The target is the S23 ribosomal protein from the Bacteroidota/Chlorobiota group.

Target sequence (possibly one domain of the protein): MSESKKIGNITFEDLEVYKLTLAFTIKIFDLLNEKQFEREFSFKDQLKRATLSISNNIAEGFERETDKEYIRFLYFSKGSAGEVRNILNILKETNYINEDKWLL

Starting nanobody, numbered sequentially along the chain: EVQLVESGGGVVQPGGSLRLSCAASGSISRASIMAWYRQAPGKQRELVALILSNFVLMSADSVKGRFTISRVNAKDTVYLQMNSLRPEDTALYYCYMLQRRGGDFREYWGQGTLVTVSS

Here is the predicted structure of the unmutated complex.
């Protein structure tokens, strides 16, 4: 039997998708502390900003009153995830990371 | 309300493939997030893959390159294509849905479909 649970008076911190993007963000920040990035300030800044935008857009969408606005911010988060994926692809192609470690 | 019904589980040899399906029955929100989770005996339930609307957002490190989540836009059905299966993939696989309707959030869990990978 399927089970359901109504979530009343929740915060976006309770959403599974938020928890997962937070965990992913922590992994990205840990990656950027590795020695090959010690002097790569531009990549670090760009990747940090894009990664934070994933969770920021989810959080903002949760706080919107209408379903239409909620969906819109989820699509903004999708765009930020695409930006992160592009940067990671570039880092892979330039041998800063290997392919099997990072997927989004 | 909505019920999630998983199917496609079974017994398969290492290196084999399975495709899991999760169909929603009942009233479906236009805005939904769907995912696959799994729970192996004696372990905590873990995310396998997550899809936002029709866009894949995340998959677990342990299944990268082997499992693919997908969703058909015309249906509220989500799939998990599992390739190159390993014994450690043996678990009860659960479908998950988060939907929003008029400011309310509801989480739905299916009952699970068993996947056994053994010789």
């Amino acid at each position: 039997m399927s089970e359901s649970k109504k979530i009343g008076n929740i915060t976006f911190e309770d959403l599974e998708v938020y928890k997962l993007t937070l965990a992913f963000t922590i992994k990205i920040f840990d990656l950027l502390n590795e020695k090959q990035f010690e002097r790569e300030f531009s990549f670090k800044d760009q990747l940090k900003r894009a990664t934070l935008s994933i969770s920021n857009n989810i959080a903002e969408g949760f706080e919107r009153e209408t379903d239409k606005e909620y969906i819109r911010f989820l699509y903004f988060s999708k765009g930020s995830a695409g930006e992160v994926r592009n940067i990671l692809n570039i880092l892979k192609e330039t041998n800063y990371i290997n392919e099997d470690k990072w997927l989004l | 309300e909505v019920q999630l019904v998983e199917s496609g589980g079974g017994v398969v040899q290492p290196g084999g493939s399975l495709r899991l399906s999760c169909a929603a029955s009942g009233s479906i929100s236009r805005a939904s997030i769907m995912a696959w989770y799994r729970q192996a005996p004696g372990k905590q339930r873990e995310l396998v893959a997550l899809i936002l609307s029709n866009f894949v957002l995340m998959s677990a490190d342990s299944v990268k390159g082997r499992f693919t989540i997908s969703r058909v836009n015309a249906k509220d059905t989500v799939y998990l294509q599992m390739n190159s299966l390993r014994p450690e993939d043996t678990a009860l696989y659960y479908c998950y849905m988060l939907q929003r309707r008029g400011g309310d959030f509801r989480e739905y869990w299916g009952q699970g479909t068993l996947v056994t990978v053994s010789s």

All structures and effects on binding described here were computed by a prediction model, and none was measured in a laboratory.

The first candidate changed the nanobody's leucine 52 to tryptophan in CDR2 and aspartate 104 to valine in CDR3, and it scored above the starting design. Leu52 had made no stable contact, whereas the larger Trp52 reached target Val17, Thr21, Ile58 and Ser77. Val104 gave up a salt bridge to target Lys6. The new packing may have outweighed that loss, although the mutations were not separated here. This candidate became the reference, the design on which further mutations were made.

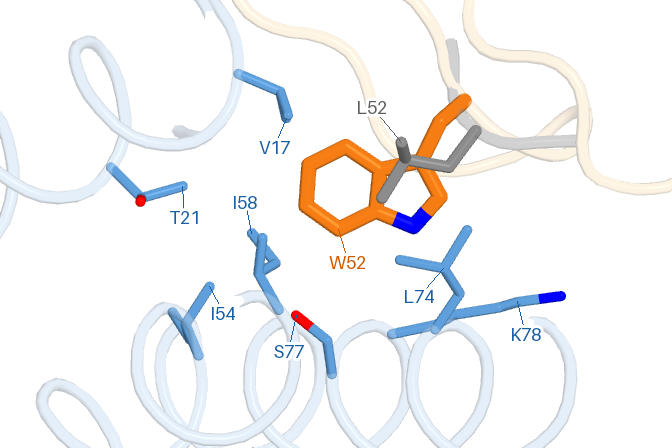
Leucine 52 to tryptophan near target Val17, Thr21, Ile58 and Ser77, with the old side chain gray, the new one orange and target residues blue. Here and below, any dashes link polar atoms that lie close in one sampled model; only those that persist from model to model count as bonds in the text.

Changing phenylalanine 55 to tryptophan in CDR2 was predicted to strengthen binding. Phe55 had rested against target Lys78 and Arg85. Trp55 left Arg85, kept Lys78 and added target Thr21, Ile54, Ser77, Ala81 and Leu104, suggesting that the broader indole filled this largely helical surface more completely. Nearby, binder Trp52 traded several contacts for target Tyr75, and binder Asn54 gained a hydrogen bond to Lys78. The mutation was kept.

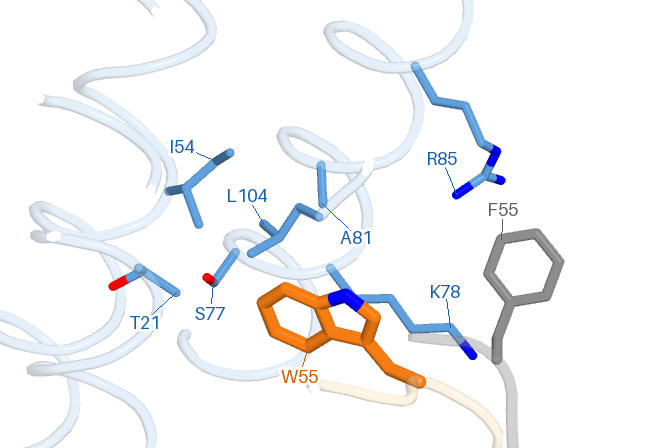
Phenylalanine 55 to tryptophan, with target Thr21, Ile54, Ser77, Lys78 and Ala81.

Serine 53 to glutamine and asparagine 54 to aspartate, both in CDR2, were together predicted to be beneficial. Ser53 had only grazed target Tyr75 and Lys78, while the longer Gln53 hydrogen-bonded to Tyr75. Asp54 turned the hydrogen bond with Lys78 into a salt bridge, giving the lysine an opposite charge. Either could explain the gain, and both entered the reference.

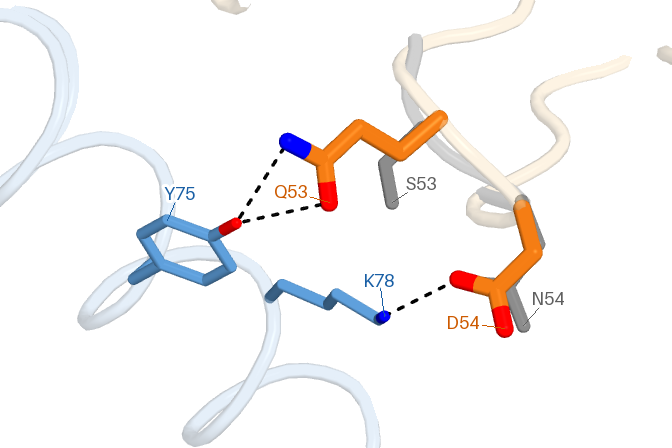
Serine 53 to glutamine and asparagine 54 to aspartate, beside target Tyr75 and Lys78.

A candidate changing leucine 98 to tyrosine in CDR3 scored far below the reference. Leu98 had lightly brushed target Ile7 and Leu15. Tyr98 met target Val17 instead, and binder Tyr37 gained a hydrogen bond to target Glu16. These contacts did not explain the drop, though the ring may have been too bulky. Leu98 stayed.

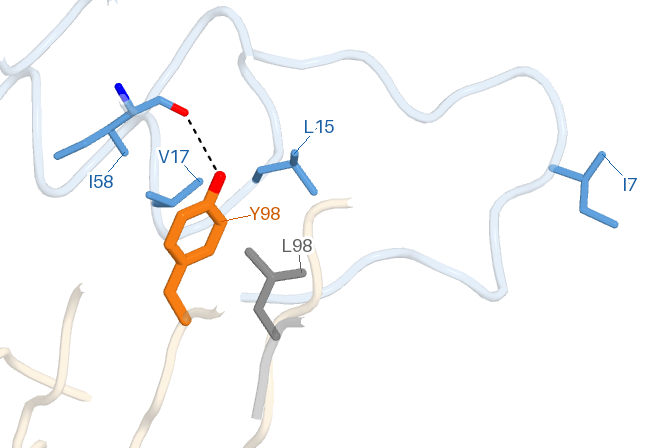
Leucine 98 to tyrosine, with target Ile7, Leu15, Val17 and Ile58.

In CDR2, mutating tryptophan 52 to phenylalanine was predicted to be neutral. Trp52 by then lay against target Leu74, Tyr75 and Lys78, and Phe52 lost only the lysine. A smaller aromatic ring apparently covered the part of this helix that mattered. With no clear gain, the reference kept tryptophan.

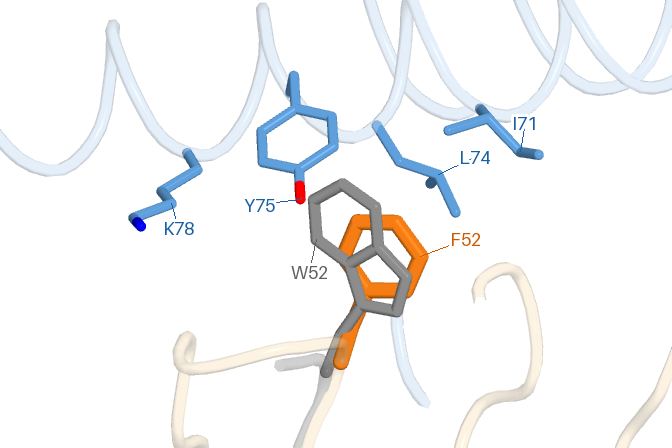
Tryptophan 52 to phenylalanine, beside target Leu74, Tyr75 and Lys78.

Arginine 100 to tryptophan, in CDR3, was predicted to be strongly deleterious. Arg100 had donated hydrogen bonds to the backbone of target Phe62, Arg64 and Glu65, formed a salt bridge with Asp67 and leaned on Tyr70. Trp100 touched Phe62, Asp67 and Tyr70 but made none of those polar bonds, and binder Gly103 lost its backbone hydrogen bond to Asp67. Packing seemed a poor substitute for a charged guanidinium group, and the candidate was dropped.

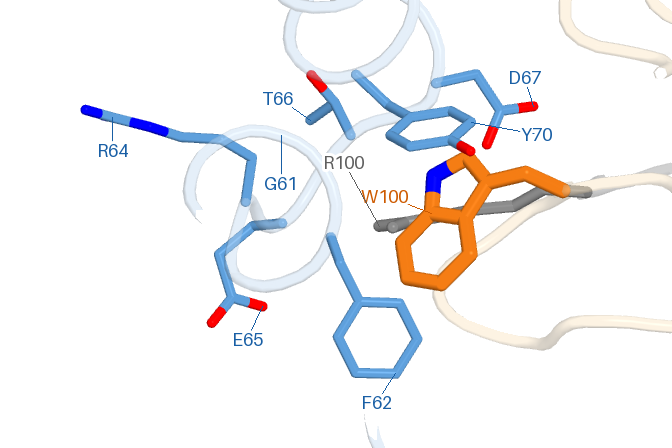
Arginine 100 to tryptophan, with target Phe62, Arg64, Glu65, Asp67 and Tyr70.

The next candidate combined tryptophan 52 to isoleucine with tryptophan 55 to phenylalanine and scored far below the reference. Ile52 retained only target Leu74, and Phe55 only target Lys78. Shrinking both CDR2 side chains probably removed too much packing, although the loss could not be divided between them. Both tryptophans remained.

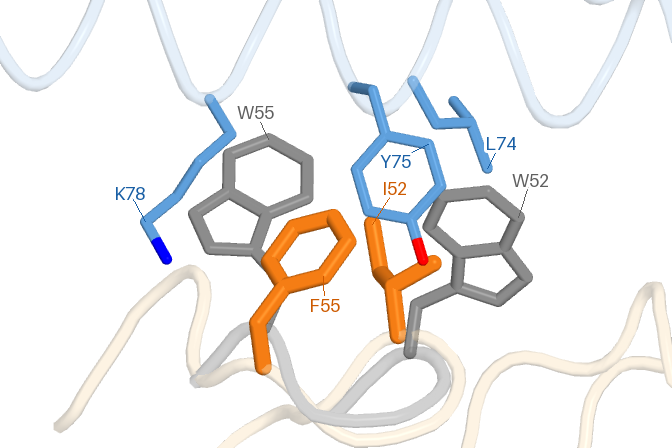
Tryptophan 52 to isoleucine and tryptophan 55 to phenylalanine near target Leu74, Tyr75 and Lys78, with the old binder laid onto the new pose.

Mutating aspartate 54 to isoleucine in CDR2 was predicted to weaken binding greatly. The salt bridge to target Lys78 disappeared, Ile54 found no lasting partner, and the nanobody shifted on the target. This suggested that the charge pair helped position the loop, which a nonpolar side chain could not do. Asp54 was retained.

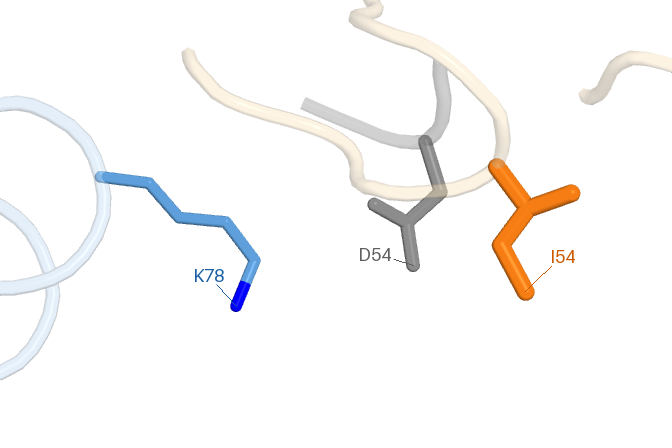
Aspartate 54 to isoleucine, beside target Lys78.

Reverting tryptophan 52 to leucine gave a candidate that scored below the reference and was set aside. Leu52 held target Leu74 but not Tyr75 or Lys78, and binder Trp55 lost contact with target Ile54. This reversion isolated a predicted benefit of Trp52, at least in the CDR2 loop as it then stood.

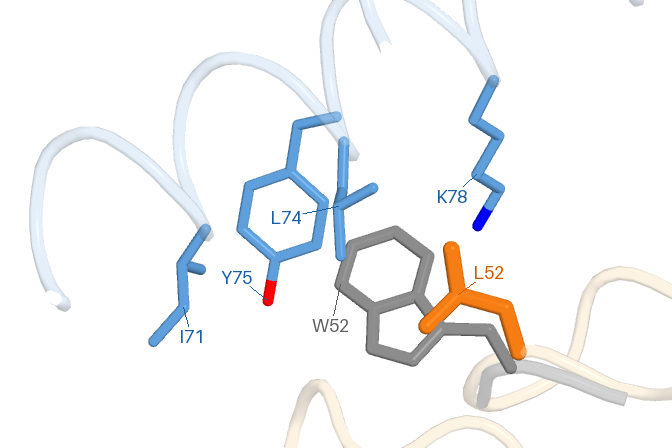
Tryptophan 52 to leucine, with target Ile71, Leu74, Tyr75 and Lys78.

Glutamine 53 to isoleucine in CDR2, paired with leucine 98 to isoleucine in CDR3, was predicted to be highly deleterious. Ile53 replaced the hydrogen bond to target Tyr75 with nonpolar contact, while binder Trp52 lost its hold on that tyrosine. Ile98 settled against target Ile7, which leucine had only skimmed. Disruption around Tyr75 was a plausible cause, but position 98 could also have contributed. Neither mutation was kept.

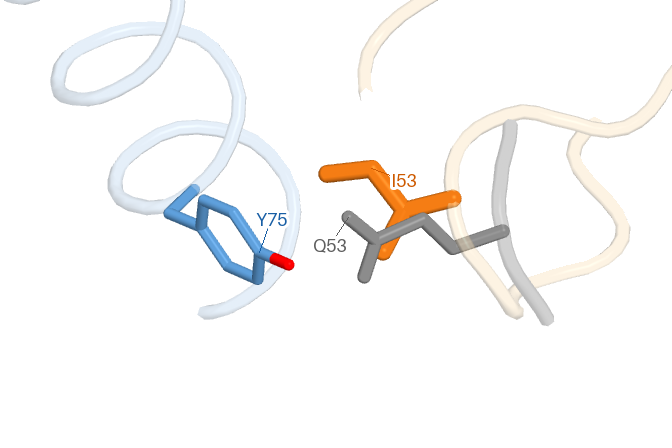
Glutamine 53 to isoleucine, beside target Tyr75.

With leucine 57 to isoleucine in CDR2 and arginine 100 to asparagine in CDR3, the candidate scored far below the reference and was discarded. Leu57 had contacted target Leu20 and Leu104, but the mutant could not be placed reliably, so its contacts were unknown. Asparagine, short and uncharged, probably could not reproduce the bonds of Arg100, though its effect was not isolated.

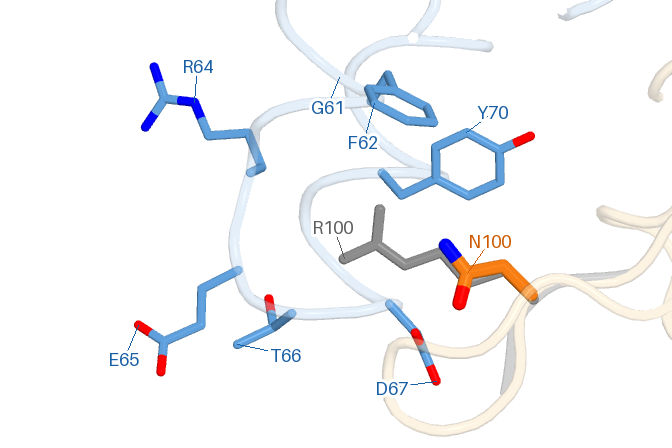
Arginine 100 to asparagine, laid onto the earlier design's pose, near target Phe62, Arg64, Glu65 and Asp67.

Tryptophan 52 to methionine was predicted to weaken binding sharply. Like leucine, Met52 kept target Leu74 and lost Tyr75 and Lys78, consistent with a flexible chain being unable to replace a flat ring. The contacts did not clearly show why it fared worse than leucine. The reference was unchanged.

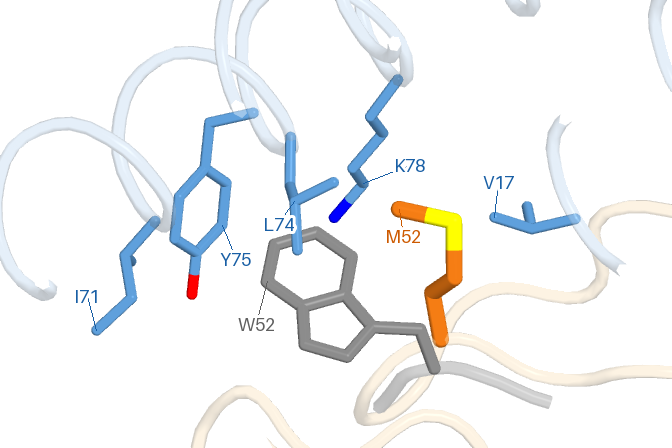
Tryptophan 52 to methionine, with target Val17, Leu74, Tyr75 and Lys78.

A candidate carrying methionine 58 to tryptophan in CDR2 and phenylalanine 105 to tyrosine in CDR3 scored below the reference. Trp58 firmed up a marginal contact with target Leu20, but binder Leu57 lost that same partner. Tyr105 preserved the backbone hydrogen bond to target Ile7 and the packing against Ile7 and Phe62, while exchanging Tyr70 for Ile10. Either crowding near Leu20 or the added hydroxyl might have been responsible, and both mutations were dropped.

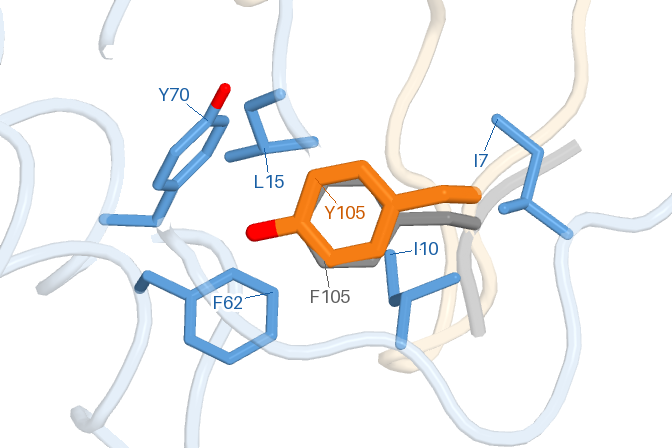
Phenylalanine 105 to tyrosine, with target Ile7, Ile10, Phe62 and Tyr70.

In CDR1, isoleucine 33 to methionine was predicted to be beneficial. Ile33 had touched only target Val17 in the reference, whereas Met33 spanned Val17 and Leu74. The longer, unbranched chain seemed better suited to bridging these hydrophobic helix residues. Binder Phe105 also gained target Ile10, although binder Trp52 lost target Lys78. This candidate became the reference.

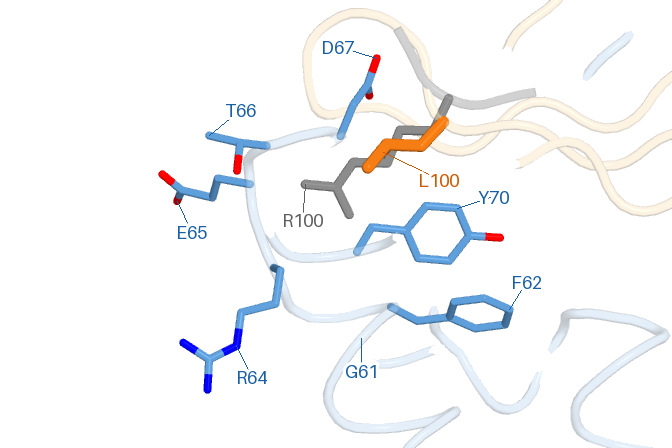
Arginine 100 to leucine, with target Phe62, Arg64, Glu65, Asp67 and Tyr70.

Changing arginine 100 to leucine in CDR3, which had been tried just before the Met33 mutation, scored far below the reference of that time and was not kept. No trustworthy binding arrangement emerged. Leucine has neither a charge nor side-chain hydrogen-bond donors, so it presumably left target Asp67 and the nearby backbone without their partner.

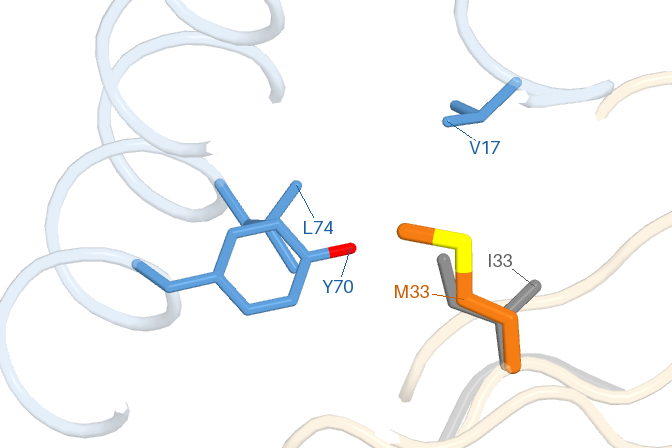
Isoleucine 33 to methionine, with target Val17, Tyr70 and Leu74.

Arginine 100 to glutamine, made in the Met33 reference, was predicted to be severely deleterious and was rejected. Again the nanobody's placement was too uncertain to assign contacts. Glutamine can donate hydrogen bonds but is shorter and neutral, which suggested that this site needed arginine's reach and charge as well as its polarity.

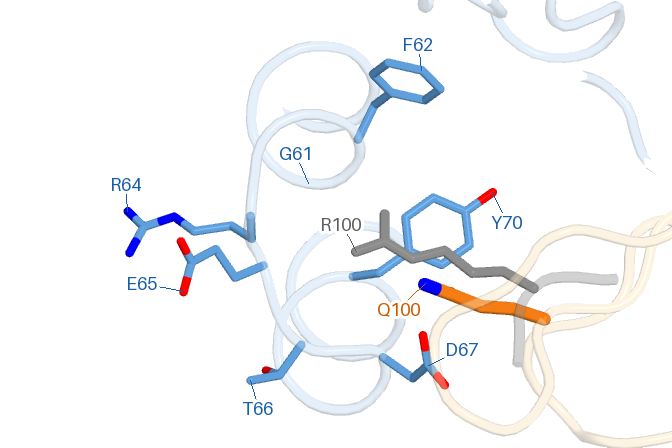
Arginine 100 to glutamine, laid onto the earlier design's pose, near target Phe62, Arg64, Glu65 and Asp67.

The best design carried Met33, Trp52, Gln53, Asp54, Trp55 and Val104. It scored far above the starting nanobody, and its interface was predicted with confidence.

Final sequence: EVQLVESGGGVVQPGGSLRLSCAASGSISRASMMAWYRQAPGKQRELVALIWQDWVLMSADSVKGRFTISRVNAKDTVYLQMNSLRPEDTALYYCYMLQRRGGVFREYWGQGTLVTVSS

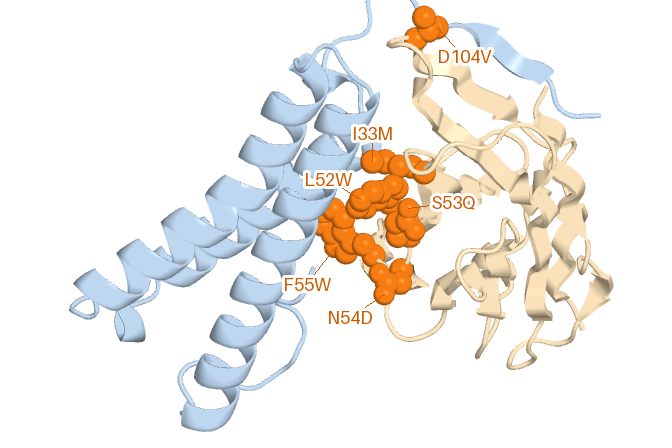
The whole final complex, with the target pale blue, the binder pale orange and side chains that differ from the start as orange spheres.

Against this target, the predictions favored arginine at binder position 100, facing target Asp67 and the backbone of Phe62, Arg64 and Glu65. In CDR2 they favored an aromatic ring at 52 against target Leu74 and Tyr75, aspartate at 54 opposite Lys78, and tryptophan at 55 across target Thr21, Ile54, Ser77, Lys78 and Ala81. Methionine suited position 33, between target Val17 and Leu74. Binder Phe105, Glu107 and Trp109 also paired through their backbones with the target's N-terminal strand, while Gln53 and Val104 were never assessed alone. The predictions disfavored every tested replacement of Arg100, aliphatic side chains at 52, isoleucine at 54 and tyrosine at 98.